Design review of an antibody Fv against LptC

The target was the LPS export ABC transporter periplasmic protein LptC from Cytophagales.

Target sequence: MWGCAREEKKPFQRYEGPQEEIFDVGVKYSEKGKVNVEMTTPVQLRYLNGDKVFPDSVNIVFYDSLGTQITTVRSDSGRYDNAKNIYVVTGNVIVVSILKQEYLYTSELNWNPVTRKVYNDKPNRIVRKRTSDVINGTGLDARQDFSEMSLRKVTGIVTMQ

Starting Fv, with heavy (H:) and light (L:) chains each numbered sequentially: VH: QVQLVESGGGSVQPGRSLRLSCEASGFIFEIQNMHWVRQPPGKGLEWVSSIAFLDGSTAYADSVKGRFTISRDNARNSLYLQMNSLRLEDTAFYYCAKPKFPSKPKSLYLHYWGQGTLVTVSS VL: QSVLTQPPSASGTPGQRVTISCSGSSSNIGSQYVYWYQQLPGTAPKLLIYRNNRRPSGVPDRFSGSRSGTSASLAISGLRSEDEADYYCAANDSSLKLKLVFGTGTKVTVL

A model of the two together, with the target as the first chain:
Amino acid sequence: MWGCAREEKKPFQRYEGPQEEIFDVGVKYSEKGKVNVEMTTPVQLRYLNGDKVFPDSVNIVFYDSLGTQITTVRSDSGRYDNAKNIYVVTGNVIVVSILKQEYLYTSELNWNPVTRKVYNDKPNRIVRKRTSDVINGTGLDARQDFSEMSLRKVTGIVTMQ
Amino acid sequence: QVQLVESGGGSVQPGRSLRLSCEASGFIFEIQNMHWVRQPPGKGLEWVSSIAFLDGSTAYADSVKGRFTISRDNARNSLYLQMNSLRLEDTAFYYCAKPKFPSKPKSLYLHYWGQGTLVTVSS
Amino acid sequence: QSVLTQPPSASGTPGQRVTISCSGSSSNIGSQYVYWYQQLPGTAPKLLIYRNNRRPSGVPDRFSGSRSGTSASLAISGLRSEDEADYYCAANDSSLKLKLVFGTGTKVTVL
Repeated sequence: MWGCAREEKKPFQRYEGPQEEIFDVGVKYSEKGKVNVEMTTPVQLRYLNGDKVFPDSVNIVFYDSLGTQITTVRSDSGRYDNAKNIYVVTGNVIVVSILKQEYLYTSELNWNPVTRKVYNDKPNRIVRKRTSDVINGTGLDARQDFSEMSLRKVTGIVTMQ
Repeated sequence: QVQLVESGGGSVQPGRSLRLSCEASGFIFEIQNMHWVRQPPGKGLEWVSSIAFLDGSTAYADSVKGRFTISRDNARNSLYLQMNSLRLEDTAFYYCAKPKFPSKPKSLYLHYWGQGTLVTVSS
Repeated sequence: QSVLTQPPSASGTPGQRVTISCSGSSSNIGSQYVYWYQQLPGTAPKLLIYRNNRRPSGVPDRFSGSRSGTSASLAISGLRSEDEADYYCAANDSSLKLKLVFGTGTKVTVL
């Protein structure tokens, strides 16, 4: 422990909190001049390394080429890993495939907007409203619009009446 | 494009019952927490009841607990308030309201409100 | 019945700054976010301030909020005749899951 009798009061303390706080955030991703993804959240915290934290809910809407909402995702919180360009949404994650009338329930989803893939290694519950089927499985791989989706390990299928 | 439309208000005598409805459109209803807030004519806002989407849990103001029941029908995009054993002090405009985002249970970011429906309790 | 306490009225002339206090407790304002609602005559409430001091899109910057301890304040700078309305603070309360608490309301009059 090094100290002189009159060392100055404080060493420089590194600020480790967010560098920016943004409220009522909307981010749009476009392709060929059309918005195909919109992410909204009450709060975004941005850090020096480009990482983001969404301590409040995250809502994501995916659109088809005609501008019709096709899929929505909501979660209790989320983060963005800038180094990997991956969003991670966590807590009571619900995916609604609007045209298919399918609901996916899980604890976490990873979304890579560059590769346009969604995946997790978590338990997933899929509810098909049209048939009343409930499908449980661990591990999800999907396209971000959920046009293609698979469960790596199906653990149960039940038809409800 | 979010719409909330309350109905079912009217004039009733003390001790009677009414059922209020709130028809919702423009959002995915079953992933939203929903709330009832009332306002006696010429007076302030008073929270009445809430229902959470995650577990269906409900909460009530002490003044209505045991008499009022909040419920929802996700297939019909409808929120309900069953009001039993009505009292004079229940006279109010009743609003349904919801947060802007599919939020955690403790969000009061009530961005969307209906127009209100009047309940009058008088003898 | 829990309630947040506000003065029943406040007034000012056009251009003045008007402030509205809101007093609560450690279970609500002291630990929860504060919200403010504006209610014009004959209309439903409109959200004015959320998360203590943030404005939704479309709310003019002459409205500002603050929180200190178990109290909150709404300020209206550059008061205008269209600001004549009732104003309510609100917060969640930790004593009961899902519980919401509104203030008693303040009628703002433009003289």

All structures and binding outcomes here came from computational prediction, and none was measured.

Variant 1. Introducing H:Phe53Tyr, H:Lys100Gln and H:Tyr109Gly was predicted to lower binding sharply. In the parent, H:Phe53 in CDR-H2 lay against target Arg74 and Ile94, while H:Lys100 in CDR-H3 formed a salt bridge with target Asp24. H:Tyr109 had no stable contact. The changes added a ring hydroxyl, removed a charge and loosened the backbone, but the variant could not be placed reliably, leaving the cause unresolved.

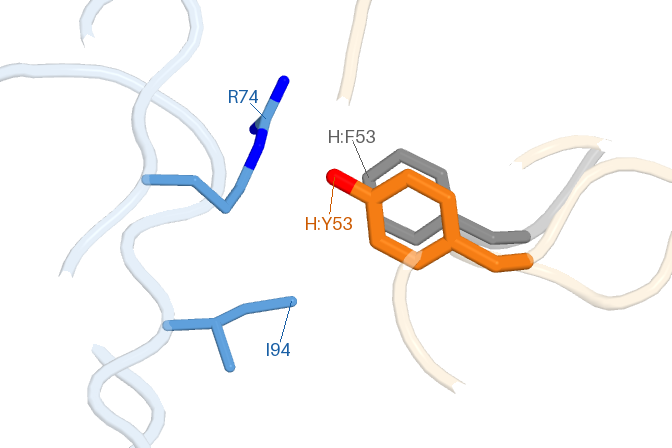
H:Phe53Tyr beside target Arg74 and Ile94, with the old side chain gray, the new one orange and target residues blue. Each close-up shows one of several predicted models, with close polar atoms joined by dashes; a bond that most other predictions lack is treated as absent in the text.

Variant 2. For H:Phe53Ser, H:Tyr109Arg and L:Arg51Tyr, predicted binding moved steeply downward. L:Arg51 in CDR-L2 had touched target Val43 and paired with Asp56. Tyrosine lacked that charge, and serine could hardly replace the broad face of H:Phe53. Either loss might have mattered, but no dependable complex emerged to show this or the role of H:Arg109.

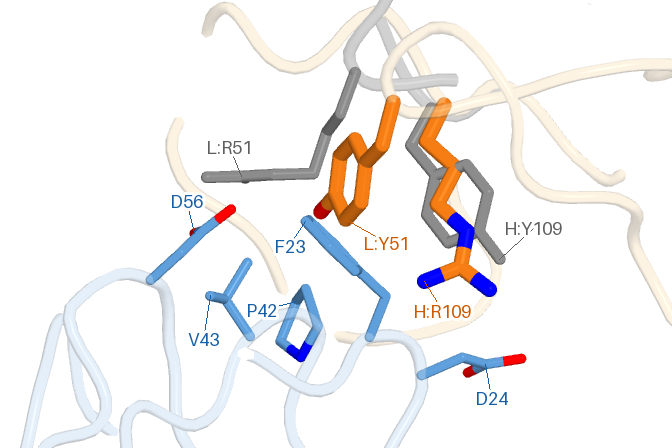
L:Arg51Tyr and H:Tyr109Arg with target Phe23, Asp24, Pro42, Val43 and Asp56.

Variant 3. The combination of H:Ile28Pro, L:Tyr50Phe, L:Arg51Tyr and L:Arg54Thr was modelled as strongly affinity-reducing. In CDR-H1, H:Pro28 kept target Thr72 but lost Val96. The framework residue L:Phe50 rested on target Asp24 without the former hydrogen bond to its backbone. L:Tyr51 gained packing on target Phe23 and Pro42 but traded the Asp56 salt bridge for a hydrogen bond, while L:Thr54 kept Phe23. H:Glu30 also lost its salt bridge to target Lys129. The added packing apparently failed to offset these losses.

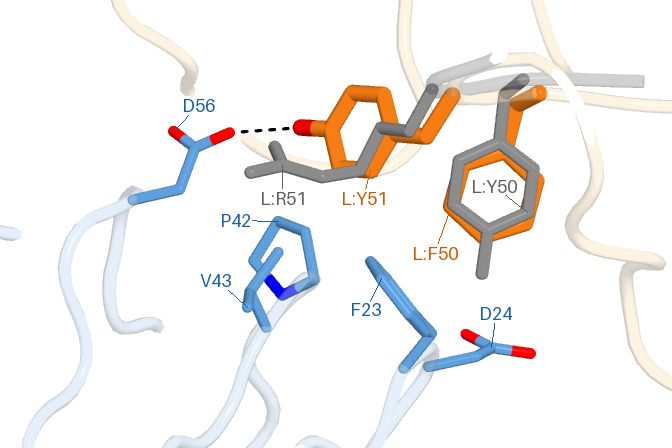
L:Arg51Tyr and L:Tyr50Phe with target Phe23, Asp24, Pro42, Val43 and Asp56.

Variant 4. Introducing H:Leu54Tyr, H:Lys100Gln, H:Pro102Leu and L:Ser57Arg was expected to weaken binding greatly. H:Pro102 had nestled against target Asn59 and Arg74, its backbone hydrogen-bonded to the latter. H:Leu54 had touched target Asn92, and L:Ser57 had only grazed Asp24. Losing the rigid proline may have unsettled CDR-H3, and the H:Lys100 charge was also gone, but the model found no convincing placement.

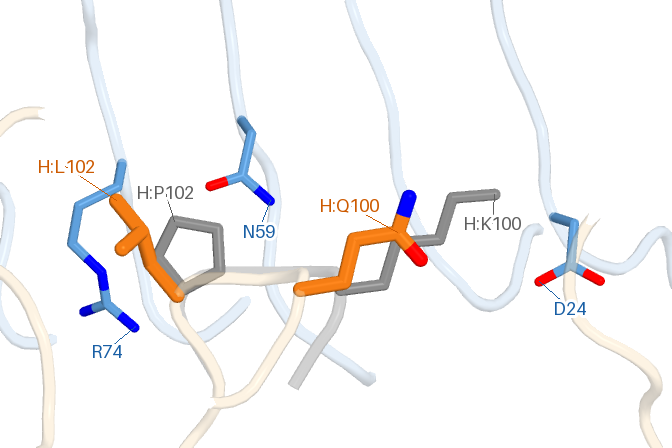
H:Pro102Leu and H:Lys100Gln with target Asp24, Asn59 and Arg74.

Variant 5. With H:Glu30Arg, H:Phe53Ala, H:Lys104Arg and L:Arg54Ser, computed binding fell far below the parent's. H:Glu30 had engaged target Tyr103 and Lys129, so arginine risked repulsion from that lysine. Alanine removed the H:Phe53 ring, and serine shortened the side chain that had met target Phe23. H:Lys104, near target Pro55 and Asp76, kept its charge as arginine. The binding mode was too uncertain to separate these effects.

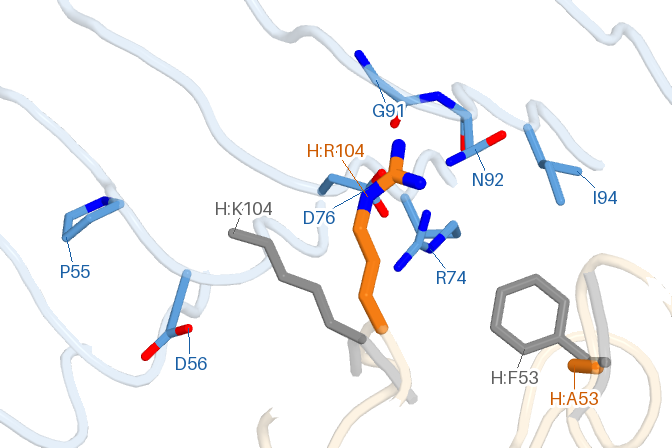
H:Lys104Arg and H:Phe53Ala, laid onto the parent's pose, with target residues including Asp56, Arg74, Asp76 and Ile94.

Variant 6. Together, H:Ser107Tyr, H:Tyr109Arg and L:Lys97Gly were predicted to be affinity-enhancing. None of the old side chains had held a stable contact. H:Arg109 now formed a salt bridge with target Asp24, while H:Lys100 and L:Tyr50 lost their bonds to it. H:Tyr107 only brushed target Asp56, and L:Gly97 stayed clear. H:Ser103 gained a hydrogen bond to target Asp56 and H:Phe101 reached Asp24, although H:Glu30 lost Lys129. Arginine plausibly suited this acidic loop, but its effect was not isolated. This variant became the parent.

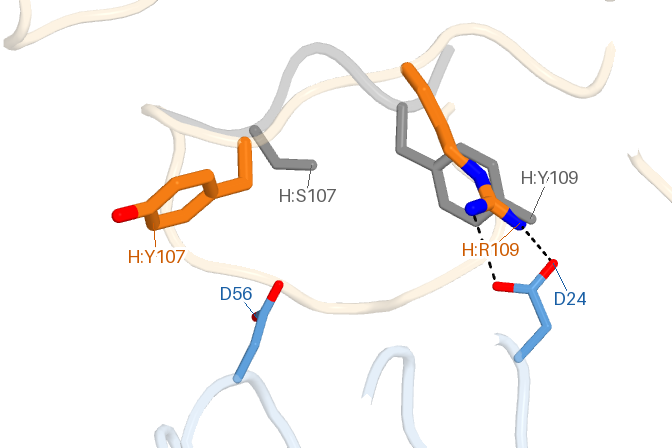
H:Tyr109Arg and H:Ser107Tyr with target Asp24 and Asp56.

Variant 7. Introducing H:Ala52Arg, L:Gln32Tyr and L:Asn92Gln was predicted to lower binding. None of these positions touched the target consistently, before or after. Elsewhere, H:Ser103 lost its hydrogen bonds to target Asp56 and Ser57 and H:Phe101 left Asp24, while H:Lys104 bonded to the Pro55 backbone. This suggested an indirect disturbance of CDR-H3, whose source the contacts did not reveal.

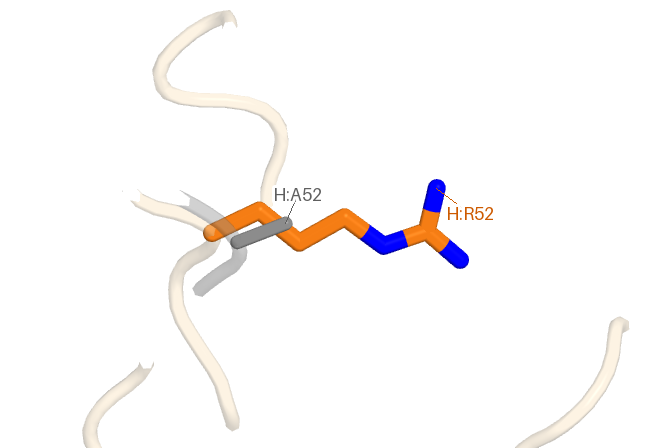
H:Ala52Arg, with no target residue close enough to draw.

Variant 8. For H:Phe53Leu, H:Ser103Asn, H:Lys104Asn and L:Arg51Tyr, the predicted direction was sharply downward. H:Leu53 kept target Arg74 but exchanged Ile94 for Asn92. The asparagines made hydrogen bonds around target Asp56, Arg74 and Asp76, and L:Tyr51 again replaced the Asp56 salt bridge with a hydrogen bond. H:Phe101 lost target Asp24 and Thr40. The new polar contacts seemingly could not compensate for losing the H:Phe53 ring and positive charge near the aspartates.

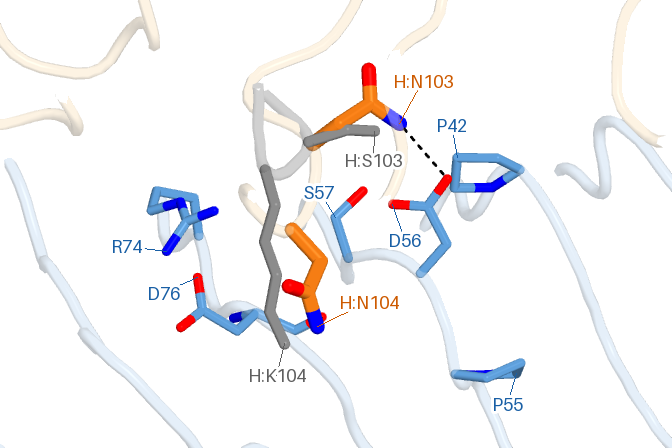
H:Ser103Asn and H:Lys104Asn with target Pro42, Pro55, Asp56, Ser57, Arg74 and Asp76.

Variant 9. The set H:Glu30Ile, H:Leu54Phe, H:Pro102Ile and H:Tyr107Ile was computed to be strongly affinity-reducing. Isoleucine could neither reproduce the hydrogen bond from H:Glu30 to target Tyr103 nor constrain the backbone as H:Pro102 had beside Arg74. As in variant 4, H:Leu54 and H:Pro102 changed together and no reliable complex formed, so their effects remained entangled.

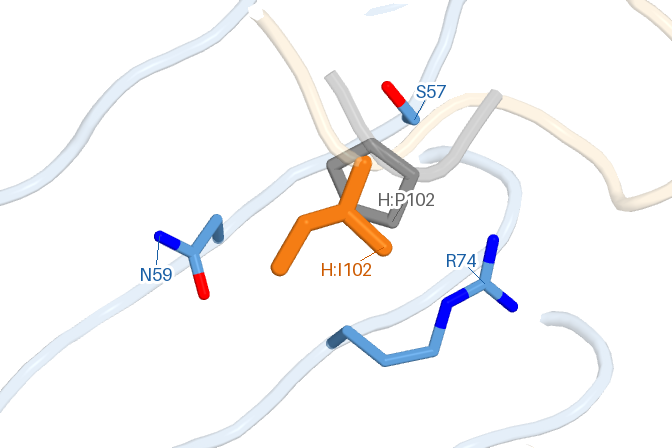
H:Pro102Ile with target Ser57, Asn59 and Arg74.

Variant 10. Introducing H:Pro105Lys alone was predicted to raise binding. The proline had made no lasting contact, whereas lysine lay against target Asp56, and neighbouring H:Lys104 gained a salt bridge with Asp76. H:Phe53 lost target Ile94 and H:Ser103 lost Ser57. Extra positive charge facing these acidic strands, perhaps with a freer backbone, was the likely benefit. This variant became the parent.

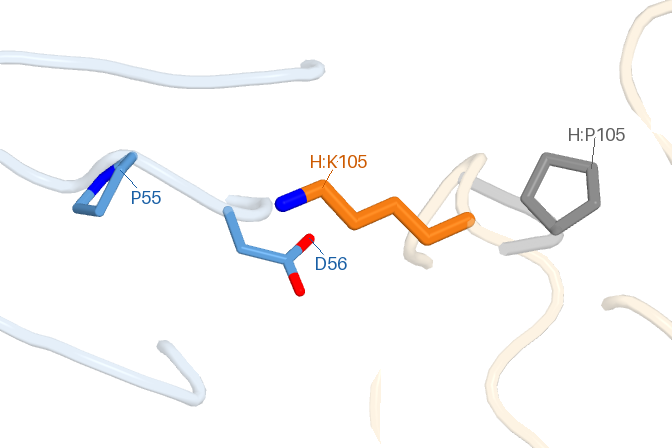
H:Pro105Lys with target Pro55 and Asp56.

Variant 11. With H:Ile28Thr, H:Ala52Arg, H:Tyr107Lys and L:Gln32Tyr, modelled binding moved upward. H:Ile28 had been touching target Ile98. Threonine instead hydrogen-bonded to target Gln69 and Thr72 and packed against Thr72 and Val96, its hydroxyl and methyl suiting this mixed surface. H:Phe53 also regained target Ile94. The other changed residues made no persistent contact, so threonine was the likeliest contributor, though never tested alone. All these changes entered the new parent. Since H:Ala52Arg and L:Gln32Tyr were accepted here, suspicion for variant 7 shifted toward L:Asn92Gln.

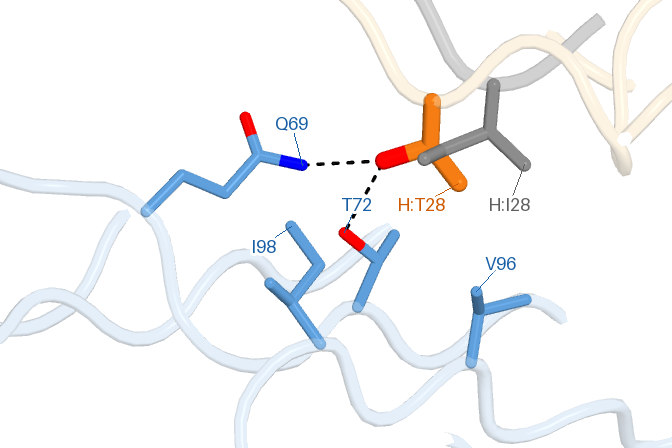
H:Ile28Thr with target Gln69, Thr72, Val96 and Ile98.

Variant 12. On its own, H:Phe53Asn was predicted to be severely affinity-reducing. The ring had covered target Arg74 and Ile94, whereas asparagine scarcely reached Arg74. The Fv shifted, separating H:Ile31 from target Ile94, H:Pro102 from Arg74 and H:Lys105 from its Asp56 salt bridge. A flat, nonpolar ring appeared to anchor the wider interface, consistent with the poor predictions for combinations carrying tyrosine, serine, alanine or leucine here.

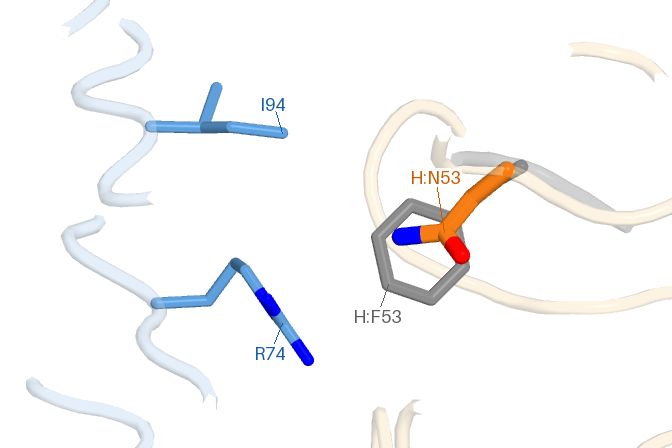
H:Phe53Asn with target Arg74 and Ile94.

Variant 13. Introducing L:Tyr50Thr was expected to leave binding about the same. Tyrosine had packed against target Asp24 and hydrogen-bonded to it, while the shorter threonine made only glancing contact. That interaction seemed dispensable, perhaps because H:Arg109 already engaged the aspartate. The parent was retained.

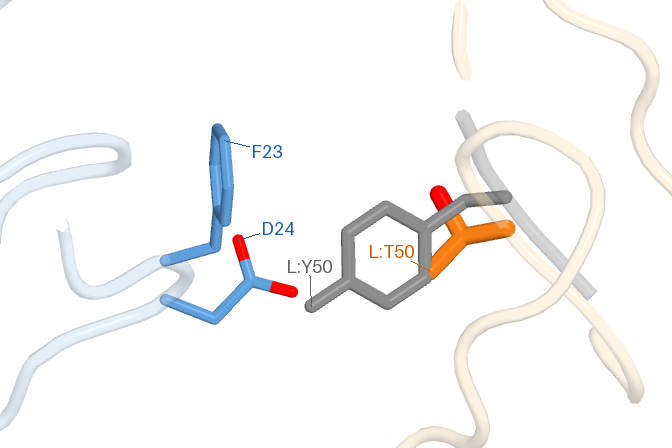
L:Tyr50Thr with target Phe23 and Asp24.

Variant 14. For H:Ile31Trp, H:Ser103Asn and L:Arg51Phe, predicted binding dropped steeply. H:Ile31 had fitted against target Arg74 and Ile94, where tryptophan may have been too bulky. H:Ser103 had hydrogen-bonded to target Asp56, and L:Arg51 had rested on Phe23. No trustworthy arrangement emerged to identify the responsible change.

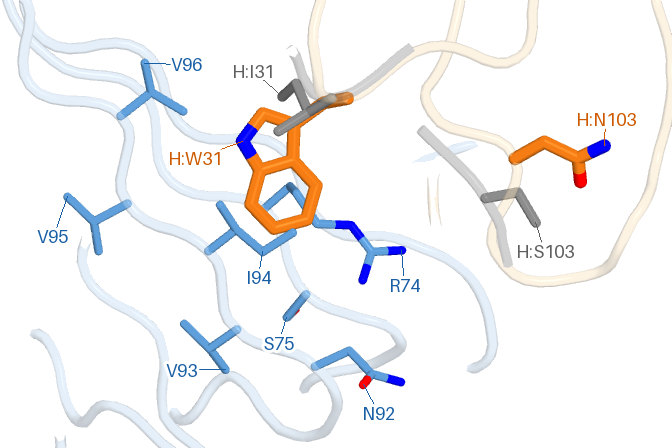
H:Ile31Trp and H:Ser103Asn, laid onto the parent's pose, with target residues including Arg74, Asn92, Ile94 and Val96.

Variant 11 was the best design overall, with a confidently modelled interface and far better predicted binding than the start. It carried H:Ile28Thr, H:Ala52Arg, H:Pro105Lys, H:Ser107Lys, H:Tyr109Arg, L:Gln32Tyr and L:Lys97Gly.

Final sequence: VH: QVQLVESGGGSVQPGRSLRLSCEASGFTFEIQNMHWVRQPPGKGLEWVSSIRFLDGSTAYADSVKGRFTISRDNARNSLYLQMNSLRLEDTAFYYCAKPKFPSKKKKLRLHYWGQGTLVTVSS VL: QSVLTQPPSASGTPGQRVTISCSGSSSNIGSYYVYWYQQLPGTAPKLLIYRNNRRPSGVPDRFSGSRSGTSASLAISGLRSEDEADYYCAANDSSLGLKLVFGTGTKVTVL

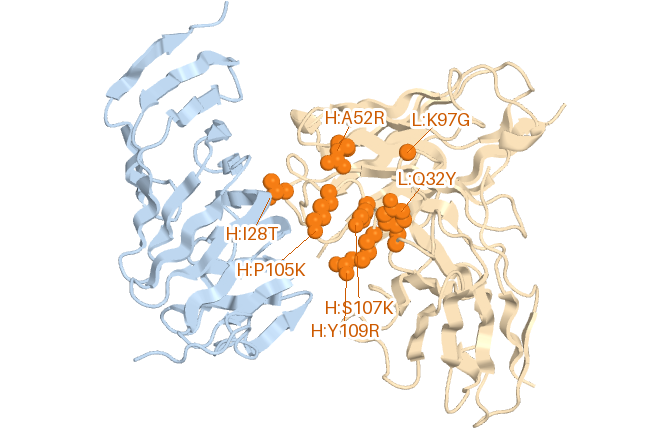
The final complex, with the target pale blue, the binder pale orange and side chains that differ from the start as orange spheres.

The predictions favored nonpolar packing on target Arg74 and Ile94, chiefly from phenylalanine at H:53, supported by H:Ile31 and the rigid H:Pro102. They also favored positive charge in CDR-H3, with H:Lys105 facing target Asp56, H:Lys104 facing Asp76 and H:Arg109 facing Asp24. The final interface further used a small hydroxyl side chain at H:28 for target Gln69 and Thr72, an acid at H:30 for Tyr103 and Lys129, and the H:Phe101 ring across Thr40, Thr41 and Pro42. L:Tyr50 tolerated a smaller residue.

The clearest change to avoid was a small polar replacement for H:Phe53. On weaker evidence, drawn only from combined changes, the predictions also disfavored bulk at H:31, loss of the H:30 acid or the H:102 proline, aromatics at L:51, and neutral replacements for the positive charges near the target's aspartates.